The starting design is a 116-residue nanobody (VHH) that sits against two strand-and-loop segments of its target, a cupin type-2 domain-containing protein. Nothing here is measured in a laboratory: every structure and effect is a computed prediction.

Target sequence: MPVVRSSEGVTHEIHGARFVSYASPRVGSRELCAWRGEIPAGTKAPAHTVDREEVFHLLTGELLITLDGRTERVTAGDTVIIGSGATLAVENPTDRTATSWVTTSVGLTAELADGTRITPPWAN

Starting nanobody: QVQLVESGGGLVQPGGRLRLSCAASGFTGRIIIMQWYRQSPGTERELVAAIWISNGYTDYGDSVKGRFTISRDNAKTTVYLEMNSLKPEDTATYYCSANDNRGTYWGRGTQVTVSS

Predicted complex (target, then binder):
Amino acid sequence: MPVVRSSEGVTHEIHGARFVSYASPRVGSRELCAWRGEIPAGTKAPAHTVDREEVFHLLTGELLITLDGRTERVTAGDTVIIGSGATLAVENPTDRTATSWVTTSVGLTAELADGTRITPPWAN
Amino acid sequence: QVQLVESGGGLVQPGGRLRLSCAASGFTGRIIIMQWYRQSPGTERELVAAIWISNGYTDYGDSVKGRFTISRDNAKTTVYLEMNSLKPEDTATYYCSANDNRGTYWGRGTQVTVSS
């Protein structure tokens, strides 16, 4: 049974946020990837459109999450289901880092507001 | 071994300009993104600029938009930070970072000091 130990997570620090990848094709997963997100105090991430469904579970802290123009307050213990093709923006208006657990399918890409597509390294 | 080597830092007058370079070597995987961060004593590290290596997409921290430009060389192993209209508030150690599929790597930093 493959176990990825907590010390083996691969850290990506990108655009001021931290993503610690625990499951990805790099470690042998074939269908799903998963990471812990660290969203610093005051973060106001740009909107982007994902091409795969994401399940976003908030572990600590509080966020404002905007999905397709609707904003909801998300607190620890809440789960957000981000449908394929949805536009997502995340804001941490608090003075503390928020942490999350996110799962999506392998092959995720994101499209930024100007049409630019990126392939997140934490999902590969 | 993976290395990121920053150069081009120094002392400059307010309103001046500098060009930083970051040379990447020793990567066995493809470099996906390269970034500049900066840190002043007593503050947290902040994003200055980022460039996605394959397609050239760039983004900037709010405090430097319009004054700084990140670019890459044709070989996609060196990135530059063109810093114009420098202010005393830009004084910091500037760090290069790069990602491949195995994580984020950091350079040792180069000092930029803006003072009269």

Numbering is sequential along each chain and follows no antibody scheme. Target residues Thr11 to Gly16 are held by binder Ile33 and Gln35 (CDR1), Asp59 (CDR2), Asn99 and Thr104 (CDR3), and framework Tyr37, Arg45, Leu47 and Trp106. The second target segment, Leu112 to Pro121, meets binder Ile32 (CDR1) and Trp52, Asn55 and Tyr57 (CDR2). All mutations are in the binder, and each mutant is compared with the parent, the best design up to that point.

The p.Asn99Asp variant shows better predicted binding. Aspartate keeps the hydrogen bond to target His12 and the contact with target Ile14, and adds packing against target His12 and Pro121. Binder Asn101 and Thr104 also gain contacts. A carboxylate may be a better partner for the histidine ring, settling CDR3 closer. This mutant becomes the parent.

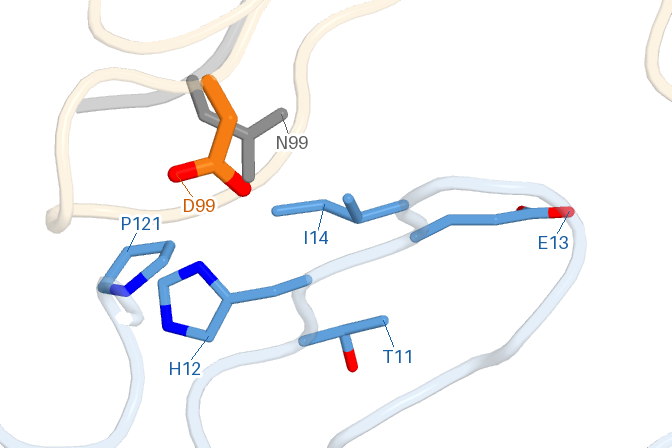
Close-up of p.Asn99Asp, with the old side chain gray, the new one orange, and target Thr11 to Ile14 and Pro121 blue. Throughout, dashed lines are the polar contacts of just the one model drawn; only those that persist from model to model count as bonds in the text.

Put simply, p.Gly103Asn is predicted to make the nanobody hold the target far less tightly. Gly103, in CDR3, only grazes target Val10, Thr11 and His12, yet the mutant cannot be placed with confidence. Glycine may allow a backbone shape that lets neighbouring binder Thr104 pair with the target strand.

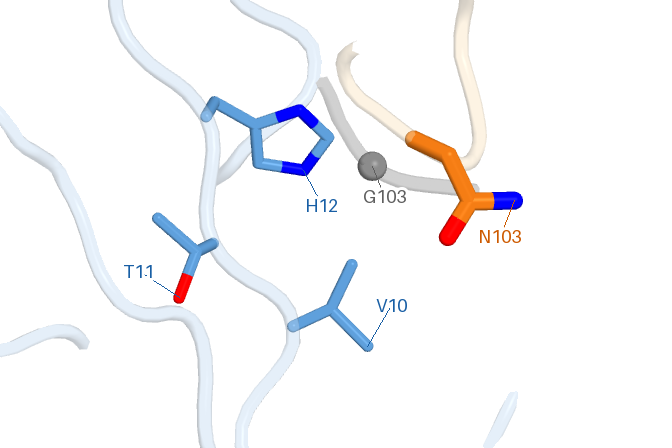
The p.Gly103Asn site beside target Val10, Thr11 and His12.

The p.Asp59Lys + p.Gly103Arg combination severely compromises predicted affinity. The parent's Asp59 rests against target His15, whereas the mutant has no reliable binding mode. Lysine may suit the histidine poorly, but the loss of Gly103 could be enough by itself.

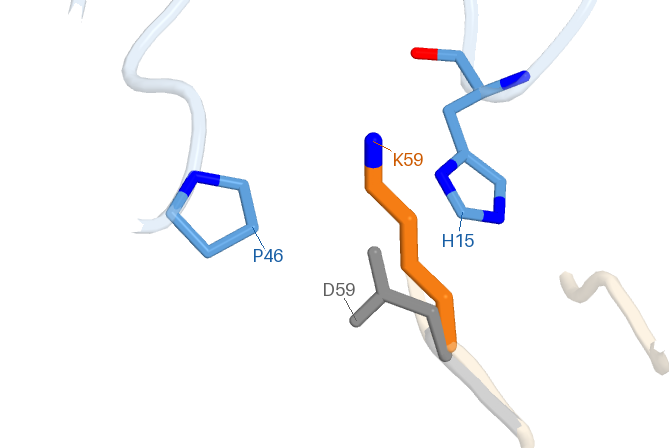
The p.Asp59Lys change laid onto the parent's pose, with target His15 and Pro46.

With p.Asn55Glu in place, the binder is expected to bind much better. In the parent, Asn55 only skims target Thr116 and Arg117, while glutamate lies against target Thr116 and Ile118. No salt bridge appears, so the benefit probably comes from the reach of an extra methylene group. The mutation is carried forward alongside Asp99.

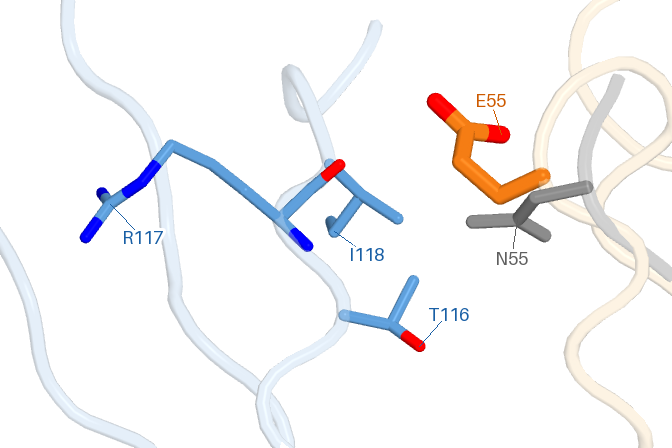
The p.Asn55Glu site with target Thr116, Arg117 and Ile118.

What p.Tyr57Asn does is reduce predicted binding. Tyrosine lies across target Leu112, Asp114 and Thr116. Asparagine still contacts target Leu112 and Thr116 and hydrogen-bonds to target Asp114 and Thr116, while binder Trp52 picks up target His15. These additions apparently do not make up for a broad aromatic face.

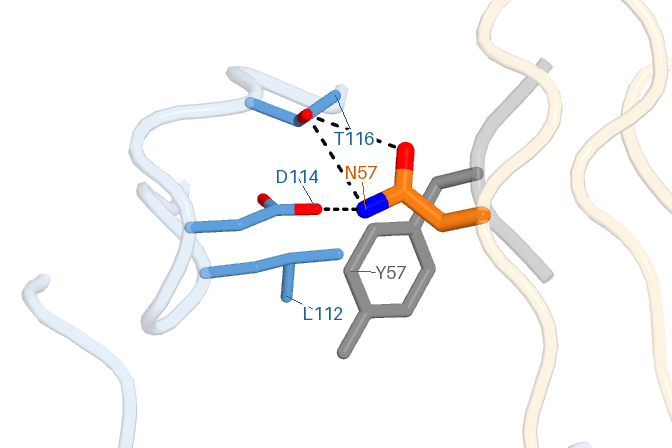
The p.Tyr57Asn site with target Leu112, Asp114 and Thr116.

The p.Gly103Glu variant shows poorer modelled binding. Like glycine, glutamate makes only glancing contact with target Val10 to His12. Elsewhere, binder Trp52 gains target Ile14, but binder Glu55 loses target Ile118, suggesting that a side chain here shifts how the nanobody sits while contributing little itself.

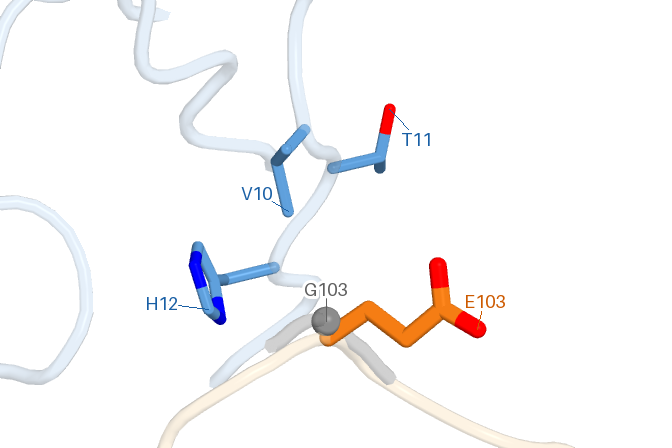
Close-up of p.Gly103Glu with target Val10, Thr11 and His12.

In short, p.Asp99Glu + p.Asn101Asp is predicted to loosen the complex greatly. In the parent, Asp99 engages target His12 and Pro121, and Asn101 lies at the fringe of the interface. The mutant yields no dependable pose. A longer acid at position 99 may overshoot the histidine, although the two mutations cannot be separated here.

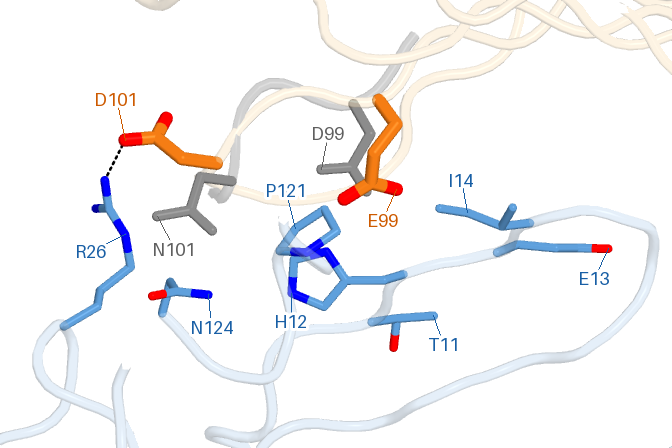
The p.Asp99Glu + p.Asn101Asp sites with target Thr11 to Ile14, Arg26, Pro121 and Asn124.

The p.Thr104Ala mutation sharply lowers computed affinity. Alanine preserves the main-chain hydrogen bond with target Thr11, but loses threonine's hydrogen bond to the backbone of target Glu13 and its packing against target His12. Binder Trp52 gains contact with target Ile14. Main-chain pairing alone seems insufficient, and the hydroxyl probably helps fasten CDR3 to the strand.

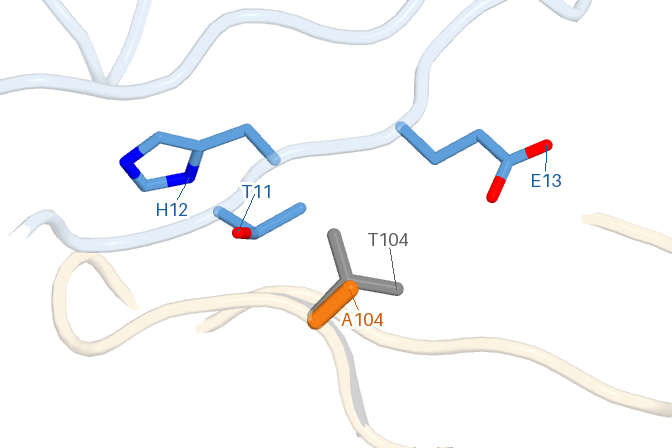
The p.Thr104Ala site with target Thr11, His12 and Glu13.

With p.Gln35Asn in place, the nanobody is predicted to bind far worse. Glutamine hydrogen-bonds to the backbone of target Glu13 and His15, whereas the mutant has no well-defined placement. Asparagine offers the same amide on a shorter stem and presumably cannot reach these relatively fixed main-chain partners.

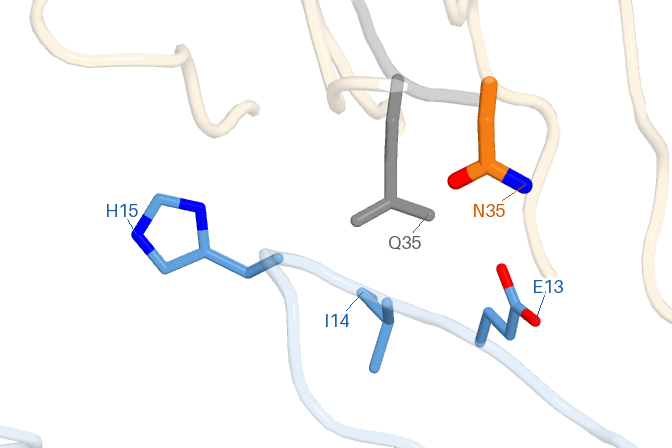
Close-up of p.Gln35Asn with target Glu13, Ile14 and His15.

The effect of p.Ile33Val + p.Arg102Glu is to leave predicted binding about as it was. Valine contacts target Ile14 as isoleucine does. In CDR3, glutamate still lies against target Arg26 and removes a close pairing of positive charges. That relief brings no evident net benefit, and neither mutation is kept.

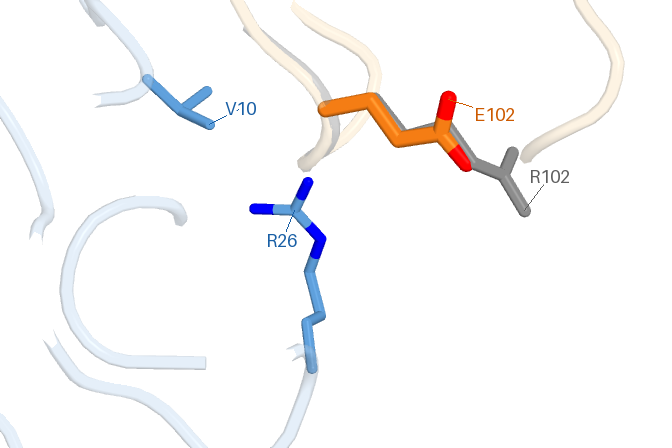
The p.Arg102Glu site with target Val10 and Arg26.

The p.Tyr57Ser variant shows much poorer predicted binding. The ring that covers target Leu112, Asp114 and Thr116 is gone, and no trustworthy pose emerges. Together with the asparagine mutant, this suggests that the patch needs a large packing surface more than a small polar partner.

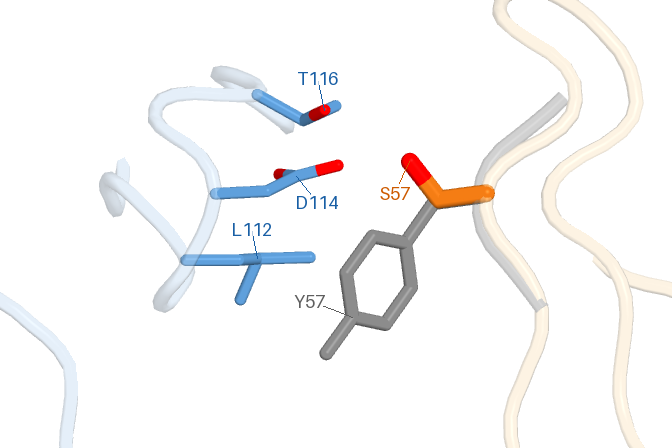
The p.Tyr57Ser change laid onto the parent's pose, with target Leu112, Asp114 and Thr116.

Put simply, p.Glu55Trp is expected to make the binder attach far less tightly. Glutamate fits against target Thr116 and Ile118, but with tryptophan the binder's position becomes uncertain. The rigid indole may be too bulky for a site that accepts a slender, flexible chain.

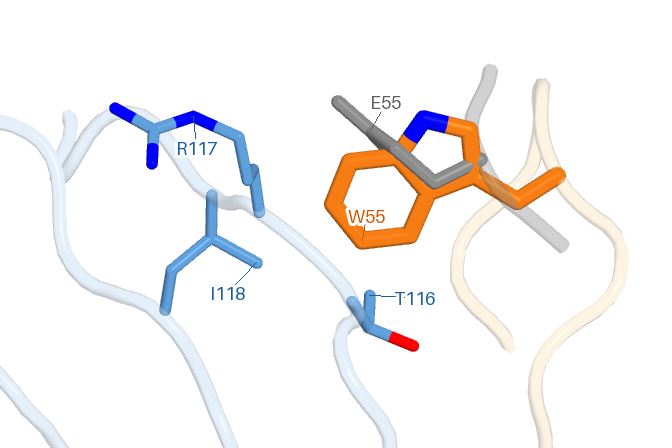
Close-up of p.Glu55Trp with target Thr116, Arg117 and Ile118.

The p.Asn101Ala + p.Thr104Ser pair leaves predicted affinity roughly unchanged. Ala101 stays peripheral. Ser104 gives up packing against target His12 but retains the hydrogen bonds to the backbone of target Thr11 and Glu13. Binder Asp99 also stops packing against target His12 and Pro121. Set beside p.Thr104Ala, the result suggests that threonine's hydroxyl matters more than its methyl group. The parent is retained.

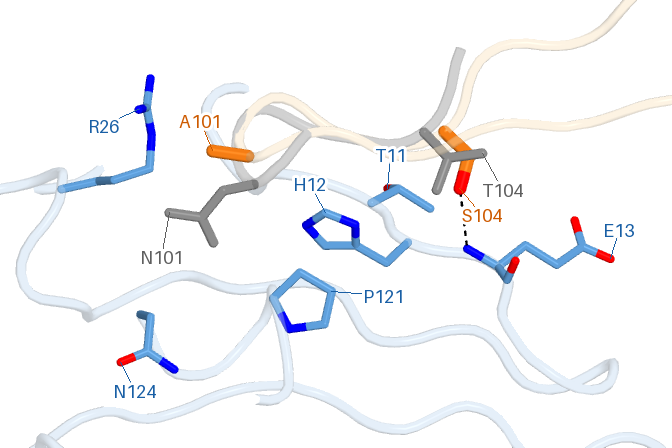
The p.Asn101Ala + p.Thr104Ser sites with target Thr11 to Glu13, Arg26, Pro121 and Asn124.

With p.Asp99Asn in place, the nanobody is expected to bind far worse. The mutation restores the starting residue opposite target His12 and Pro121, and the complex is no longer modelled with confidence. The direction supports a preference for aspartate, but the contacts do not explain why the loss exceeds the original gain.

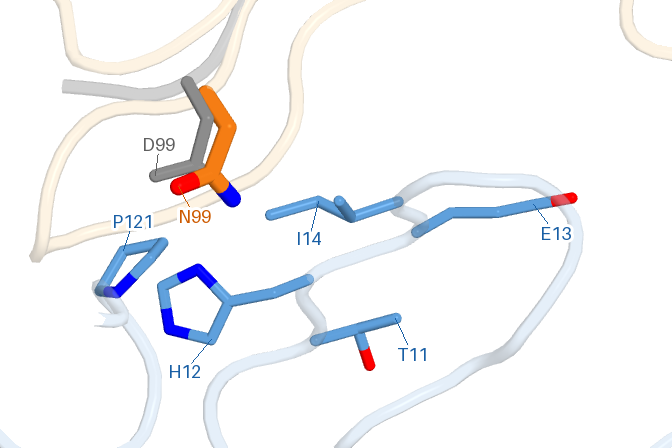
The p.Asp99Asn change laid onto the parent's pose, with target Thr11 to Ile14 and Pro121.

What p.Arg102Glu does on its own is leave modelled binding much as before. The close approach of binder Arg102 to target Arg26 gives way to a salt bridge. Charge pairing may count for little here because water can screen it at the rim of an interface. The mutation is not adopted.

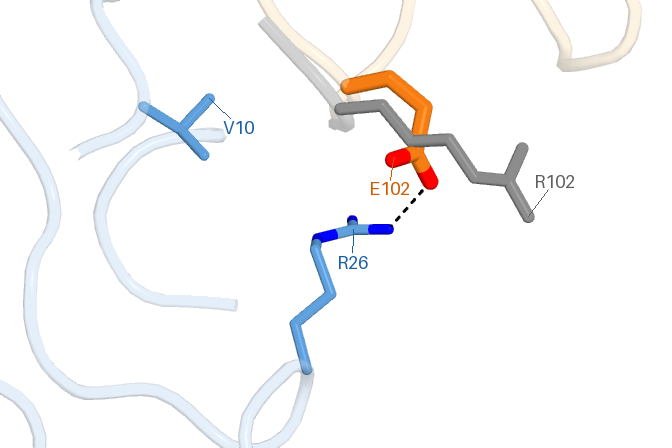
Close-up of p.Arg102Glu with target Val10 and Arg26.

The p.Asn101Val variant shows essentially unchanged predicted binding. Like asparagine, valine merely brushes target His12, Arg26, Pro121 and Asn124, and it also approaches target Val10. Binder Asp99 loses its packing against target Pro121, as does binder Thr104 against target His12. The amide at position 101 appears dispensable, and the parent stays the same.

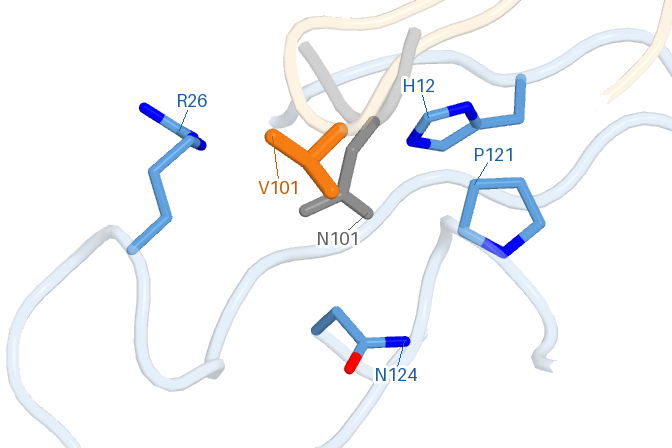
The p.Asn101Val site with target His12, Arg26, Pro121 and Asn124.

In plain terms, p.Ile33Val alone is predicted to let the binder hold on about as tightly as before. Both branched side chains rest against target Ile14, so isoleucine's extra carbon seems unnecessary. The parent keeps Ile33.

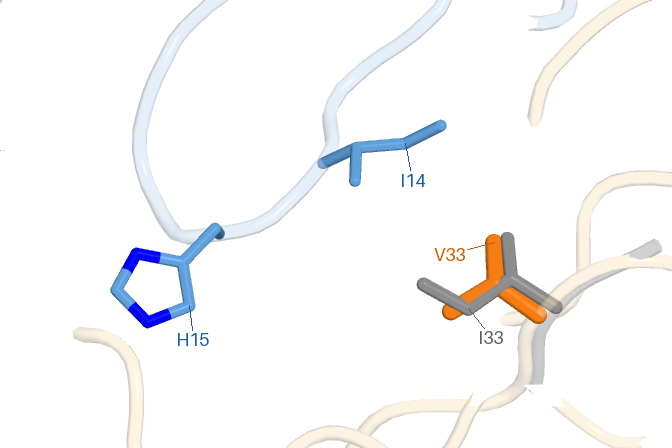
Close-up of p.Ile33Val with target Ile14 and His15.

The p.Asp59Leu + p.Asn101Arg combination greatly reduces computed affinity, and no reliable complex is obtained. In the current parent, Asp59 both lies against target His15 and hydrogen-bonds to it, a bond that a leucine side chain cannot make. Arginine at position 101 would also bring a positive charge near target Arg26. Either change, or both, could account for the loss.

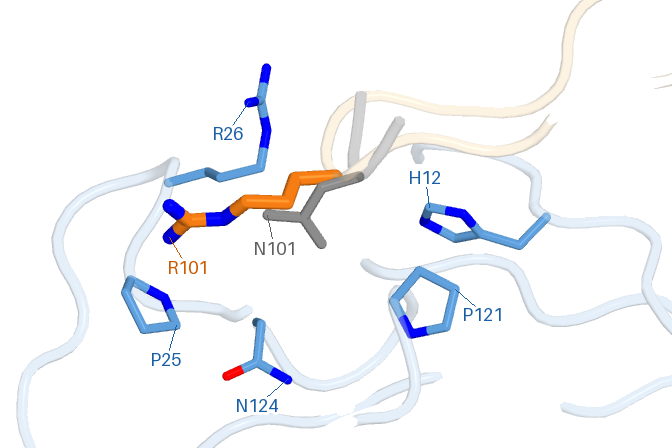
The p.Asn101Arg change laid onto the parent's pose, with target His12, Pro25, Arg26, Pro121 and Asn124.

With p.Asp59Ser + p.Asn101Gly in place, the nanobody is predicted to bind better. Serine keeps the hydrogen bond to target His15, though not the packing. Where Asn101 makes only light contacts, Gly101 forms a hydrogen bond from its backbone to target Arg26, perhaps because glycine frees the loop to turn toward it. Neither mutation is tested alone, so the gain belongs to the pair, and both are kept.

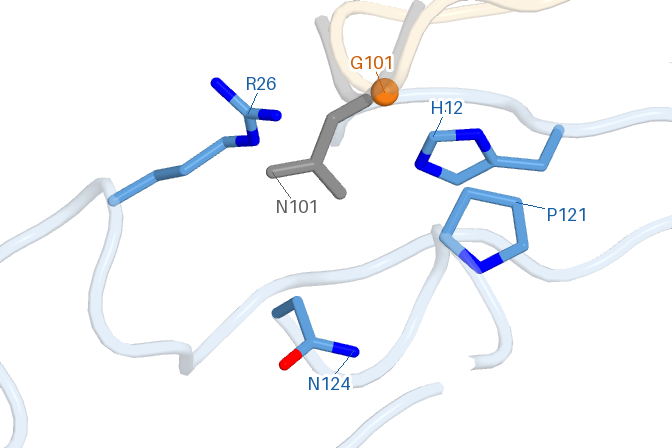
The p.Asn101Gly site with target His12, Arg26, Pro121 and Asn124.

The best design overall is p.Asn55Glu + p.Asp59Ser + p.Asn99Asp + p.Asn101Gly. It is predicted to bind far better than the starting nanobody, and its interface is modelled with confidence.

Final nanobody: QVQLVESGGGLVQPGGRLRLSCAASGFTGRIIIMQWYRQSPGTERELVAAIWISEGYTSYGDSVKGRFTISRDNAKTTVYLEMNSLKPEDTATYYCSADDGRGTYWGRGTQVTVSS

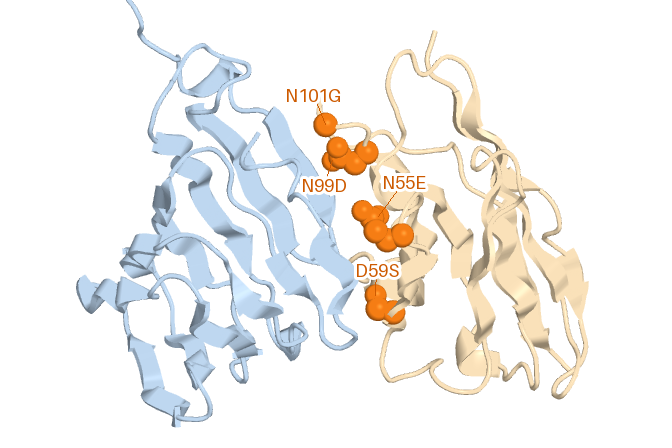
The whole final complex, with the target pale blue, the binder pale orange, and the side chains that differ from the start as orange spheres.

The predictions favor a binder that meets target Thr11 to His15 with polar groups of suitable reach: glutamine at binder position 35 and a hydroxyl at 104 for the target backbone, aspartate at 99 for target His12, and probably a small hydrogen-bonding residue at 59 for target His15. On the second segment, they favor a broad ring at binder position 57 over target Leu112, Asp114 and Thr116, and glutamate at 55 alongside target Thr116 and Ile118. Binder Tyr37, Arg45, Leu47, Trp52 and Trp106 also line the final interface, with Arg45 forming a salt bridge to target Glu13, but no mutant tests them.

Binder position 33 accepts isoleucine or valine, 102 accepts either charge, and 101 takes several small neutral residues, with glycine in the best design. The changes the predictions argue against are shortening Gln35, shrinking Tyr57, placing tryptophan at 55, returning position 99 to asparagine, removing the hydroxyl at 104, and replacing Gly103, which appears to matter despite having little contact with the target.